The target was a PilZ domain-containing protein from Massilia, possibly a single domain of it, with the sequence: MTVEQRNSLRRVIKTKALLALDGRGTDSGRTTDVGMDGLGINFPDPVDAGRPGYVRFTVLMEGQPSVVTARVKTQYCIFSQGEFKVGLQFMDLDQSASVVISRYLR

The starting binder was a nanobody, numbered here sequentially along its chain: EVQLQASGGGLVQAGGSLRLSCAASRSISTMLKLGWYRQAPGKQRELVASITRSGSLRYPDSVKGRFAISRDNAENTVYLQMNSLKPEDTAVYYCNTLDPELRDFWGQGTQVTVSS

The predicted pose of the binder on its target:
Amino acid sequence: MTVEQRNSLRRVIKTKALLALDGRGTDSGRTTDVGMDGLGINFPDPVDAGRPGYVRFTVLMEGQPSVVTARVKTQYCIFSQGEFKVGLQFMDLDQSASVVISRYLR
Amino acid sequence: EVQLQASGGGLVQAGGSLRLSCAASRSISTMLKLGWYRQAPGKQRELVASITRSGSLRYPDSVKGRFAISRDNAENTVYLQMNSLKPEDTAVYYCNTLDPELRDFWGQGTQVTVSS
């Protein structure tokens, strides 16, 4: 598995998340998938691309919840099936968040 | 709960300078992000400057090189130094904090008016 393949690896994750985009306040949404490079989230409202912010979501592994808070930037926003799928790029993961996500992807 | 008190606005001639202050009722050292936003009549609120807990700075192109955000953690105060002011900088300026649980707190704003 190459570094590019590891960075593109995505796993389904369906949980509630908080998204605090600069200037927009904090909204909740539902995650769709996660990888080492980012997170997919569904929202009822659109967001513009290139907007920085923070996301907070829970990763459940073997019955143990771990909360991840990460700095993000919006990459895309696609209308599909009555809602908006927003792609978030992780800007800098701290070590604890990186370990949690890496373990979840195995 | 965080209360934010913005001050330092006023009337200034184009080319002039102002320094805005935002006093916080609680420690700002643990906040994830501190920011200044502005809203002119009939326009959407926009980012003017932000600083993260790690010190990462962000400015839109319209103010880059003219405005500087800073903080004094000991005084729980956020500043916005505004230089080379233009009439298009006229707006109400708001300070904002984001805490570790992603709760937003906003100040009431202070008016800045730049005459030509």

The site on the target comprised strand residues L18–L21, P52, Y54–R56, T69 and R71, and loop residues D22–T26 and D92. At the start, binder L98 and L102 in CDR3 rested on target A20 and Y54, and L32 in CDR1 touched Y54 and hydrogen-bonded to it through the backbone. Binder K33 and R58 formed salt bridges with target D22, while framework Y37 hydrogen-bonded to the backbone of target G23. All structures and binding effects described here were computed, and would need experiments to confirm them.

The first variant, L32I/L98R, was predicted to bind far worse than the starting design. It could not be placed reliably on the target. Both leucines had touched target Y54, and a charged arginine plausibly suited the largely nonpolar A20/Y54 surface poorly, although β-branching at position 32 may also have mattered.

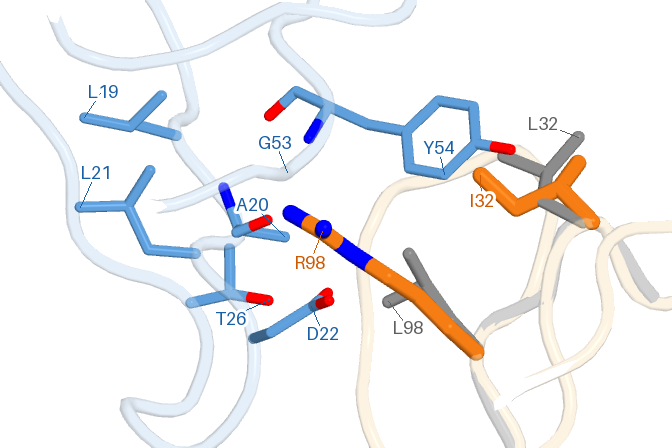
L32I/L98R overlaid on the earlier pose near target A20 and Y54, with old side chains gray, new ones orange and target residues blue. Throughout, dashed lines are the polar contacts of just the one model drawn; the text goes by what most predictions agree on, which may be fewer bonds.

Against the starting design, S56E in CDR2 was predicted to make a better binder. The serine had only grazed target R71, whereas the longer, negatively charged glutamate formed a salt bridge with it, the likely source of the gain. The replacement was carried forward.

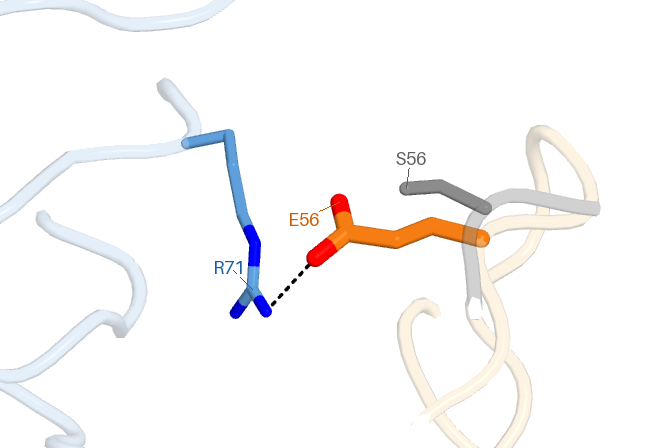
S56E beside target R71.

For L98T/E101Q, the predicted outcome was a large loss of affinity, and no dependable binding geometry emerged. Binder E101 had been only marginally in contact with target L18 and R56. A shorter, more polar threonine at position 98 may have covered target A20 and Y54 less well, but the two effects were not separated.

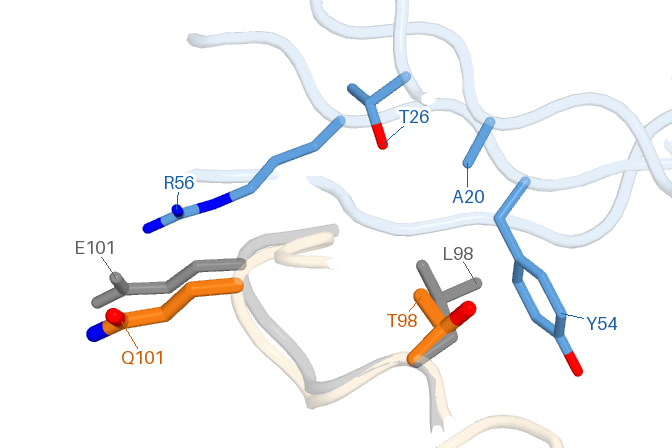
L98T/E101Q with target A20, T26, Y54 and R56.

The computed affinity of E101Q/L102V came out far behind that of the best design so far. Binder L102 had touched target L18, A20, Y54, V55 and R56. Valine kept the backbone hydrogen bond to target T26 but lost A20, Y54 and V55, suggesting that it was too short. Binder P100 also lost its backbone hydrogen bond to target R56. New contacts, from Q101 to target R56 and from binder L47 to target G23, evidently did not compensate.

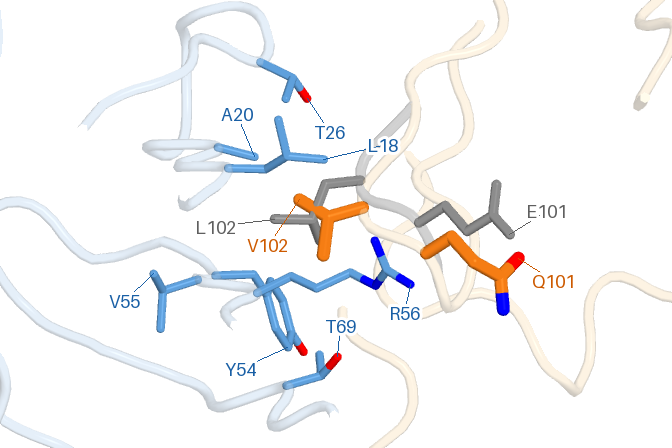
E101Q/L102V among target L18, A20, Y54, V55 and R56.

K33R/S54K was predicted to bind better than the best design so far. In CDR1, R33 preserved the salt bridge with target D22 and also lay against that residue, despite approaching the like-charged target R71. In CDR2, S54 had made no lasting contact, while K54 formed a salt bridge with target D92. Either could have contributed, and both were kept alongside S56E.

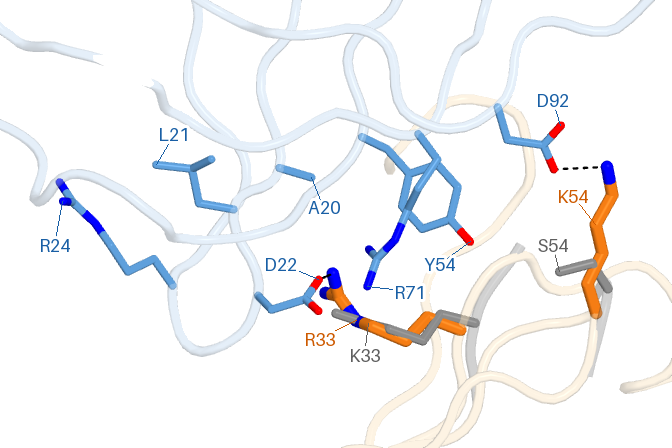
K33R/S54K with target D22, R71 and D92.

L98E/L102A was expected to leave a far poorer binder, and its position on the target was uncertain. It put a charge in place of one CDR3 leucine and cut the other to a methyl group, presumably removing much of the nonpolar cover over target A20 and Y54.

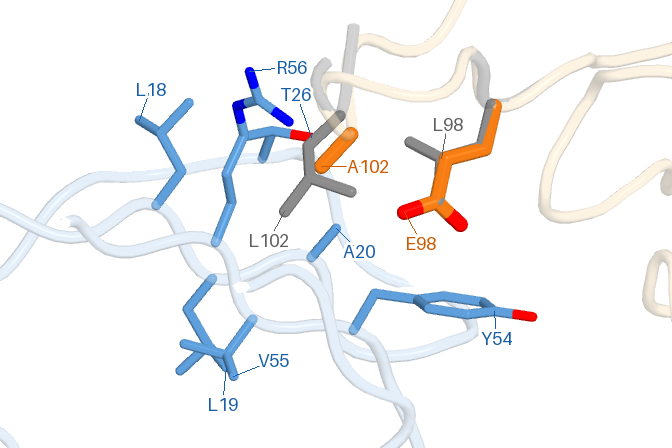
L98E/L102A overlaid on the earlier pose near target L18, A20 and Y54.

T52Q/R58L, both in CDR2, gave a predicted loss of affinity. In the best design so far, binder R58 no longer bridged to target D22, but lay against target P52 and near the like-charged R51. Leucine gave up that position and only brushed D22. Binder T52 had skimmed target Y54 and R71, whereas Q52 touched and hydrogen-bonded to Y54. The contacts did not clearly explain the loss.

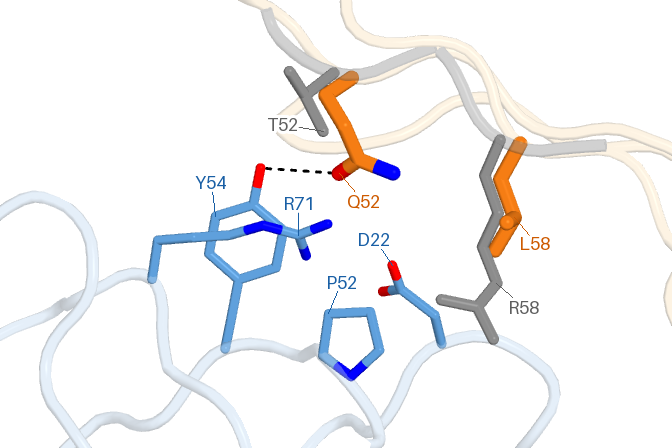
T52Q/R58L with target D22, P52, Y54 and R71.

In modelled affinity, R58H/L102F fell far behind the best design so far. H58 made no persistent contact. F102 kept the leucine's contacts and extended to target L19, T26 and T69, but binder D104 lost its hydrogen bond to the T26 backbone. The bulky ring may have disturbed the seating of CDR3; touching more of the target did not ensure a better prediction.

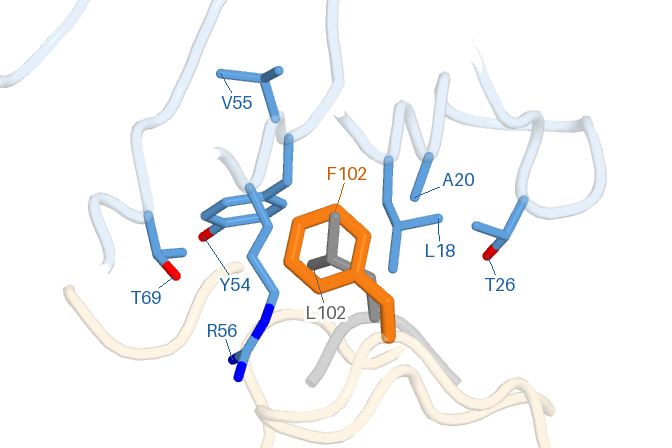
L102F among target L18, A20, T26, Y54, R56 and T69.

R58Q alone was computed to be about equivalent to the best design so far, and was not adopted. Glutamine made only glancing contact with target D22 and P52. The arginine therefore appeared dispensable, perhaps because its contact with P52 was offset by repulsion from target R51.

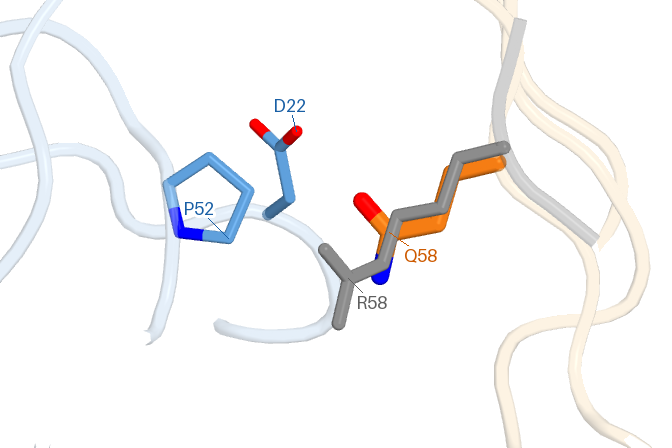
R58Q near target D22 and P52.

P100W in CDR3 was predicted to leave binding essentially unchanged, and was not retained. Tryptophan preserved the hydrogen bond to target R56, as suited a bond made by the binder's backbone, and its ring gained no contact. Binder Y37 lost its hydrogen bond to target G23 without evident net cost.

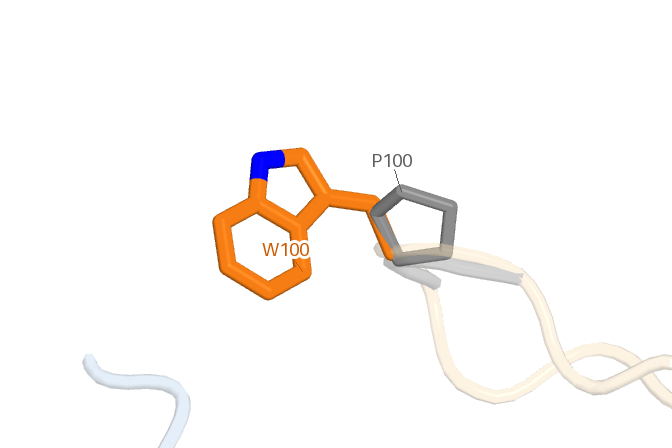
P100W, with no target residue close enough to be drawn.

For R58K/P100R, the prediction was a large drop in affinity. K58 lost the contact with target P52 and scarcely reached D22. R100 lacked the backbone hydrogen bond to target R56 and only grazed R56 and T69. Since tryptophan had been tolerated there, the lost bond or the added positive charge near R56 seemed a likelier cause than size, though lysine's share was unknown.

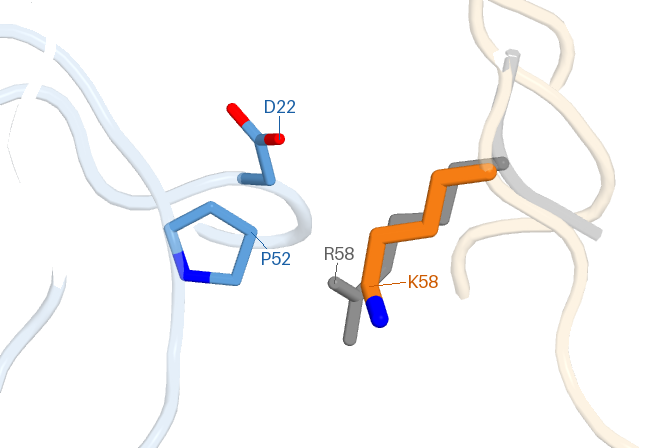
R58K near target D22 and P52.

The predicted affinity of R33G came out far below that of the best design so far. Glycine removed the salt bridge and other contact with target D22, and binder D104 lost a hydrogen bond to target T26. This single replacement indicated that the basic side chain was worth much more than any relief from its proximity to target R71.

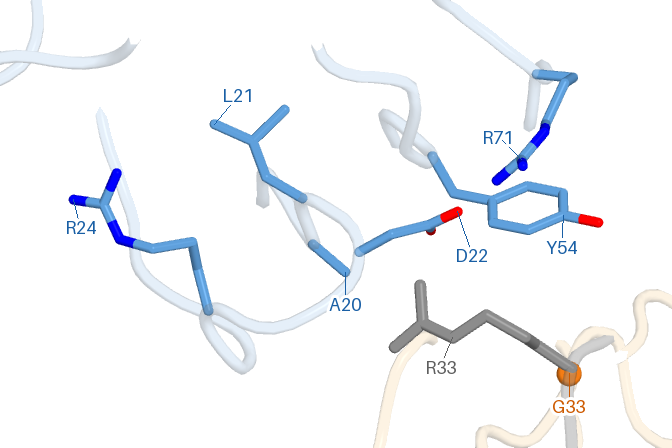
R33G with target A20, D22, Y54 and R71.

R58K/L102F was modelled as binding far worse. K58 had no stable target contact, and F102 again spread to target L19, T26 and T69. Binder D104 again lost its bond to the T26 backbone, and binder L98 lost contact with target Y54. The recurring disturbance suggested crowding by phenylalanine, although that replacement was never tested alone.

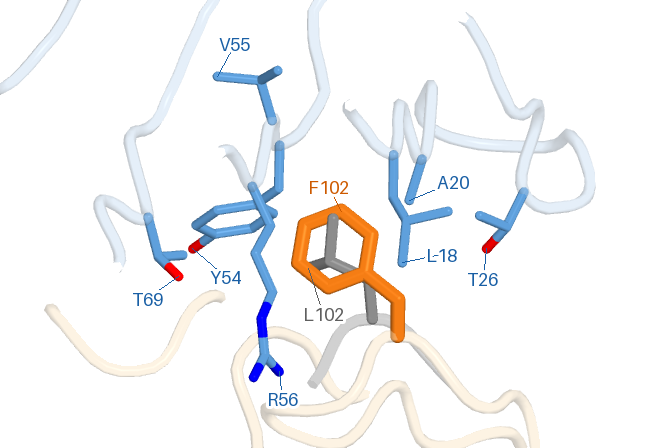
L102F with target L18, A20, T26, Y54, R56 and T69.

Against the best design so far, R58N/L102I was predicted to yield a poorer binder. N58 left target P52 and only skimmed D22. I102 kept target L18, Y54, R56 and the backbone bond to T26, and rested against T26, but lost A20 and V55. Because isoleucine matches leucine in size, the position of the branch may have mattered.

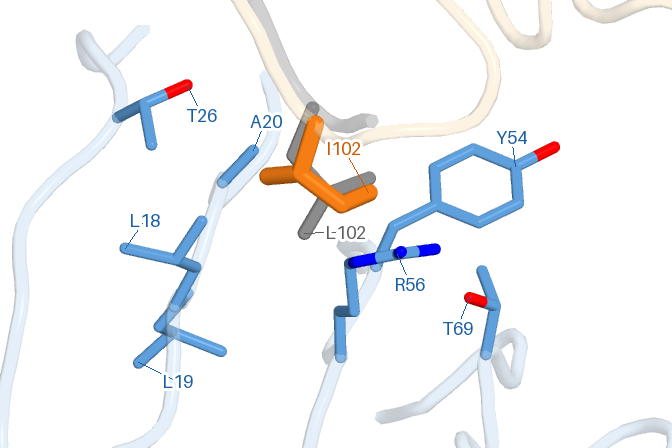
L102I among target L18, A20, T26, Y54 and R56.

L32P/D104E produced a large computed loss of affinity. P32 retained both the contact and the backbone hydrogen bond with target Y54. In CDR3, D104 had hydrogen-bonded to the side chain and backbone of target T26, whereas E104 merely brushed R24, G25 and T26. The extra methylene probably misplaced the carboxylate, though proline may also have strained CDR1.

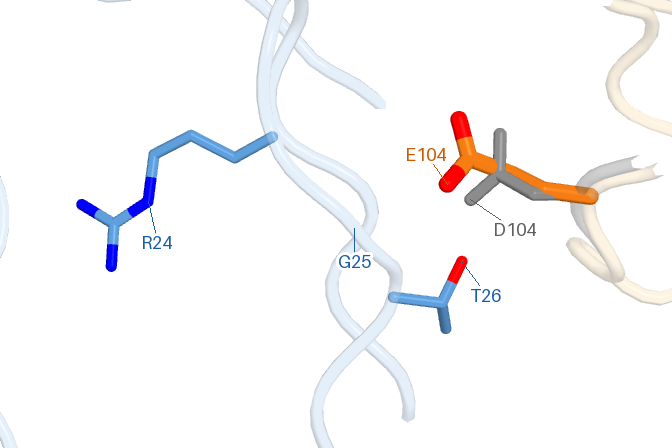
D104E beside target R24, G25 and T26.

The expected affinity of E101D/L102T trailed far behind that of the best design so far, and the complex could not be modelled with confidence. Aspartate shortened a side chain that had little contact. Threonine put a small, polar group where leucine had spanned the patch around target L18, A20 and Y54, making it the more plausible cause.

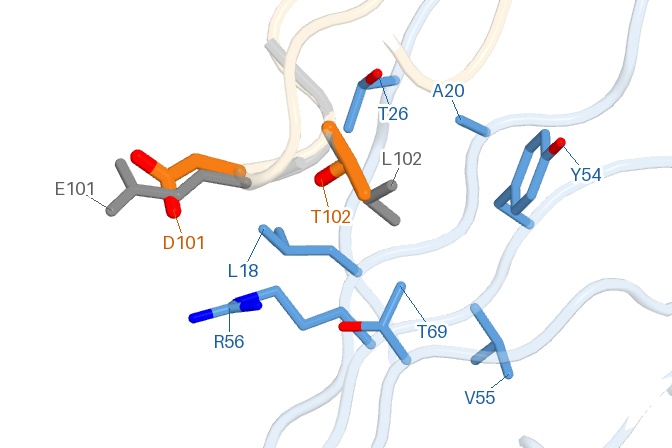
E101D/L102T overlaid on the earlier pose near target L18, A20, Y54 and R56.

M31L/R58G was predicted to bind better than the best design so far, and both replacements were kept. Neither methionine nor leucine at CDR1 position 31 made lasting target contact. G58 gave up target P52 and the proximity to R51, and binder Y37 lost its hydrogen bond to target G23. The contacts did not explain the gain; relief of repulsion alone seemed insufficient, since R58Q had brought no predicted benefit.

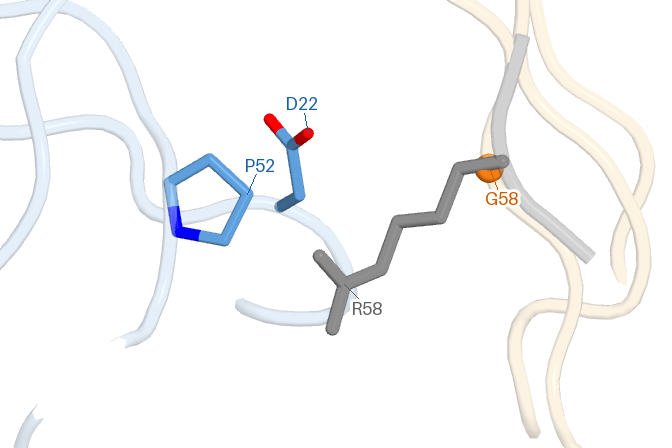
R58G near target D22 and P52.

This last variant was the best overall. It carried M31L/K33R/S54K/S56E/R58G, had a confidently modelled interface, and was predicted to bind far better than the starting design. Its sequence was: EVQLQASGGGLVQAGGSLRLSCAASRSISTLLRLGWYRQAPGKQRELVASITRKGELGYPDSVKGRFAISRDNAENTVYLQMNSLKPEDTAVYYCNTLDPELRDFWGQGTQVTVSS

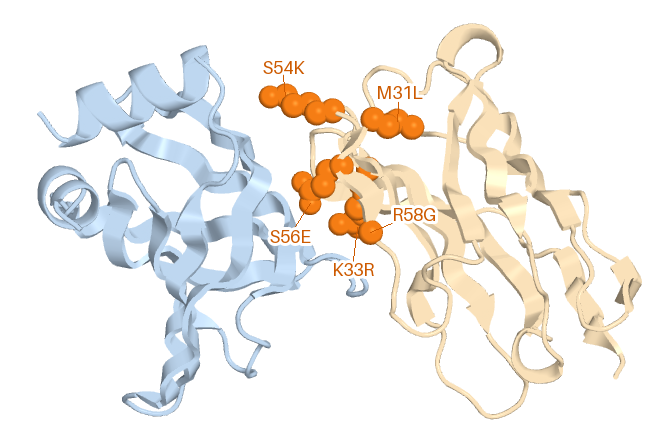
The final complex, with the target pale blue, the binder pale orange and side chains that differ from the start as orange spheres.

Overall, the predictions favored a nonpolar center surrounded by complementary charges. Binder L98 and L102 covered target A20 and Y54, with L102 also reaching L18, V55 and R56, and binder L32 lay against Y54. Every variant that replaced one of these leucines fared worse, although each carried a second replacement. Around them, the favored side chains were a basic residue at binder position 33 for target D22, lysine at 54 for target D92, glutamate at 56 for target R71, and the short aspartate at 104 for target T26. Backbone hydrogen bonds from binder positions 32, 100 and 102 to target Y54, R56 and T26, respectively, supported this arrangement, while position 58 needed no target contact. The predictions argued against charged or polar residues at binder position 98, and against smaller, β-branched or aromatic residues at 102. They also disfavored removing the side chain at 33 and, less certainly, placing arginine at 100 or lengthening the acid at 104.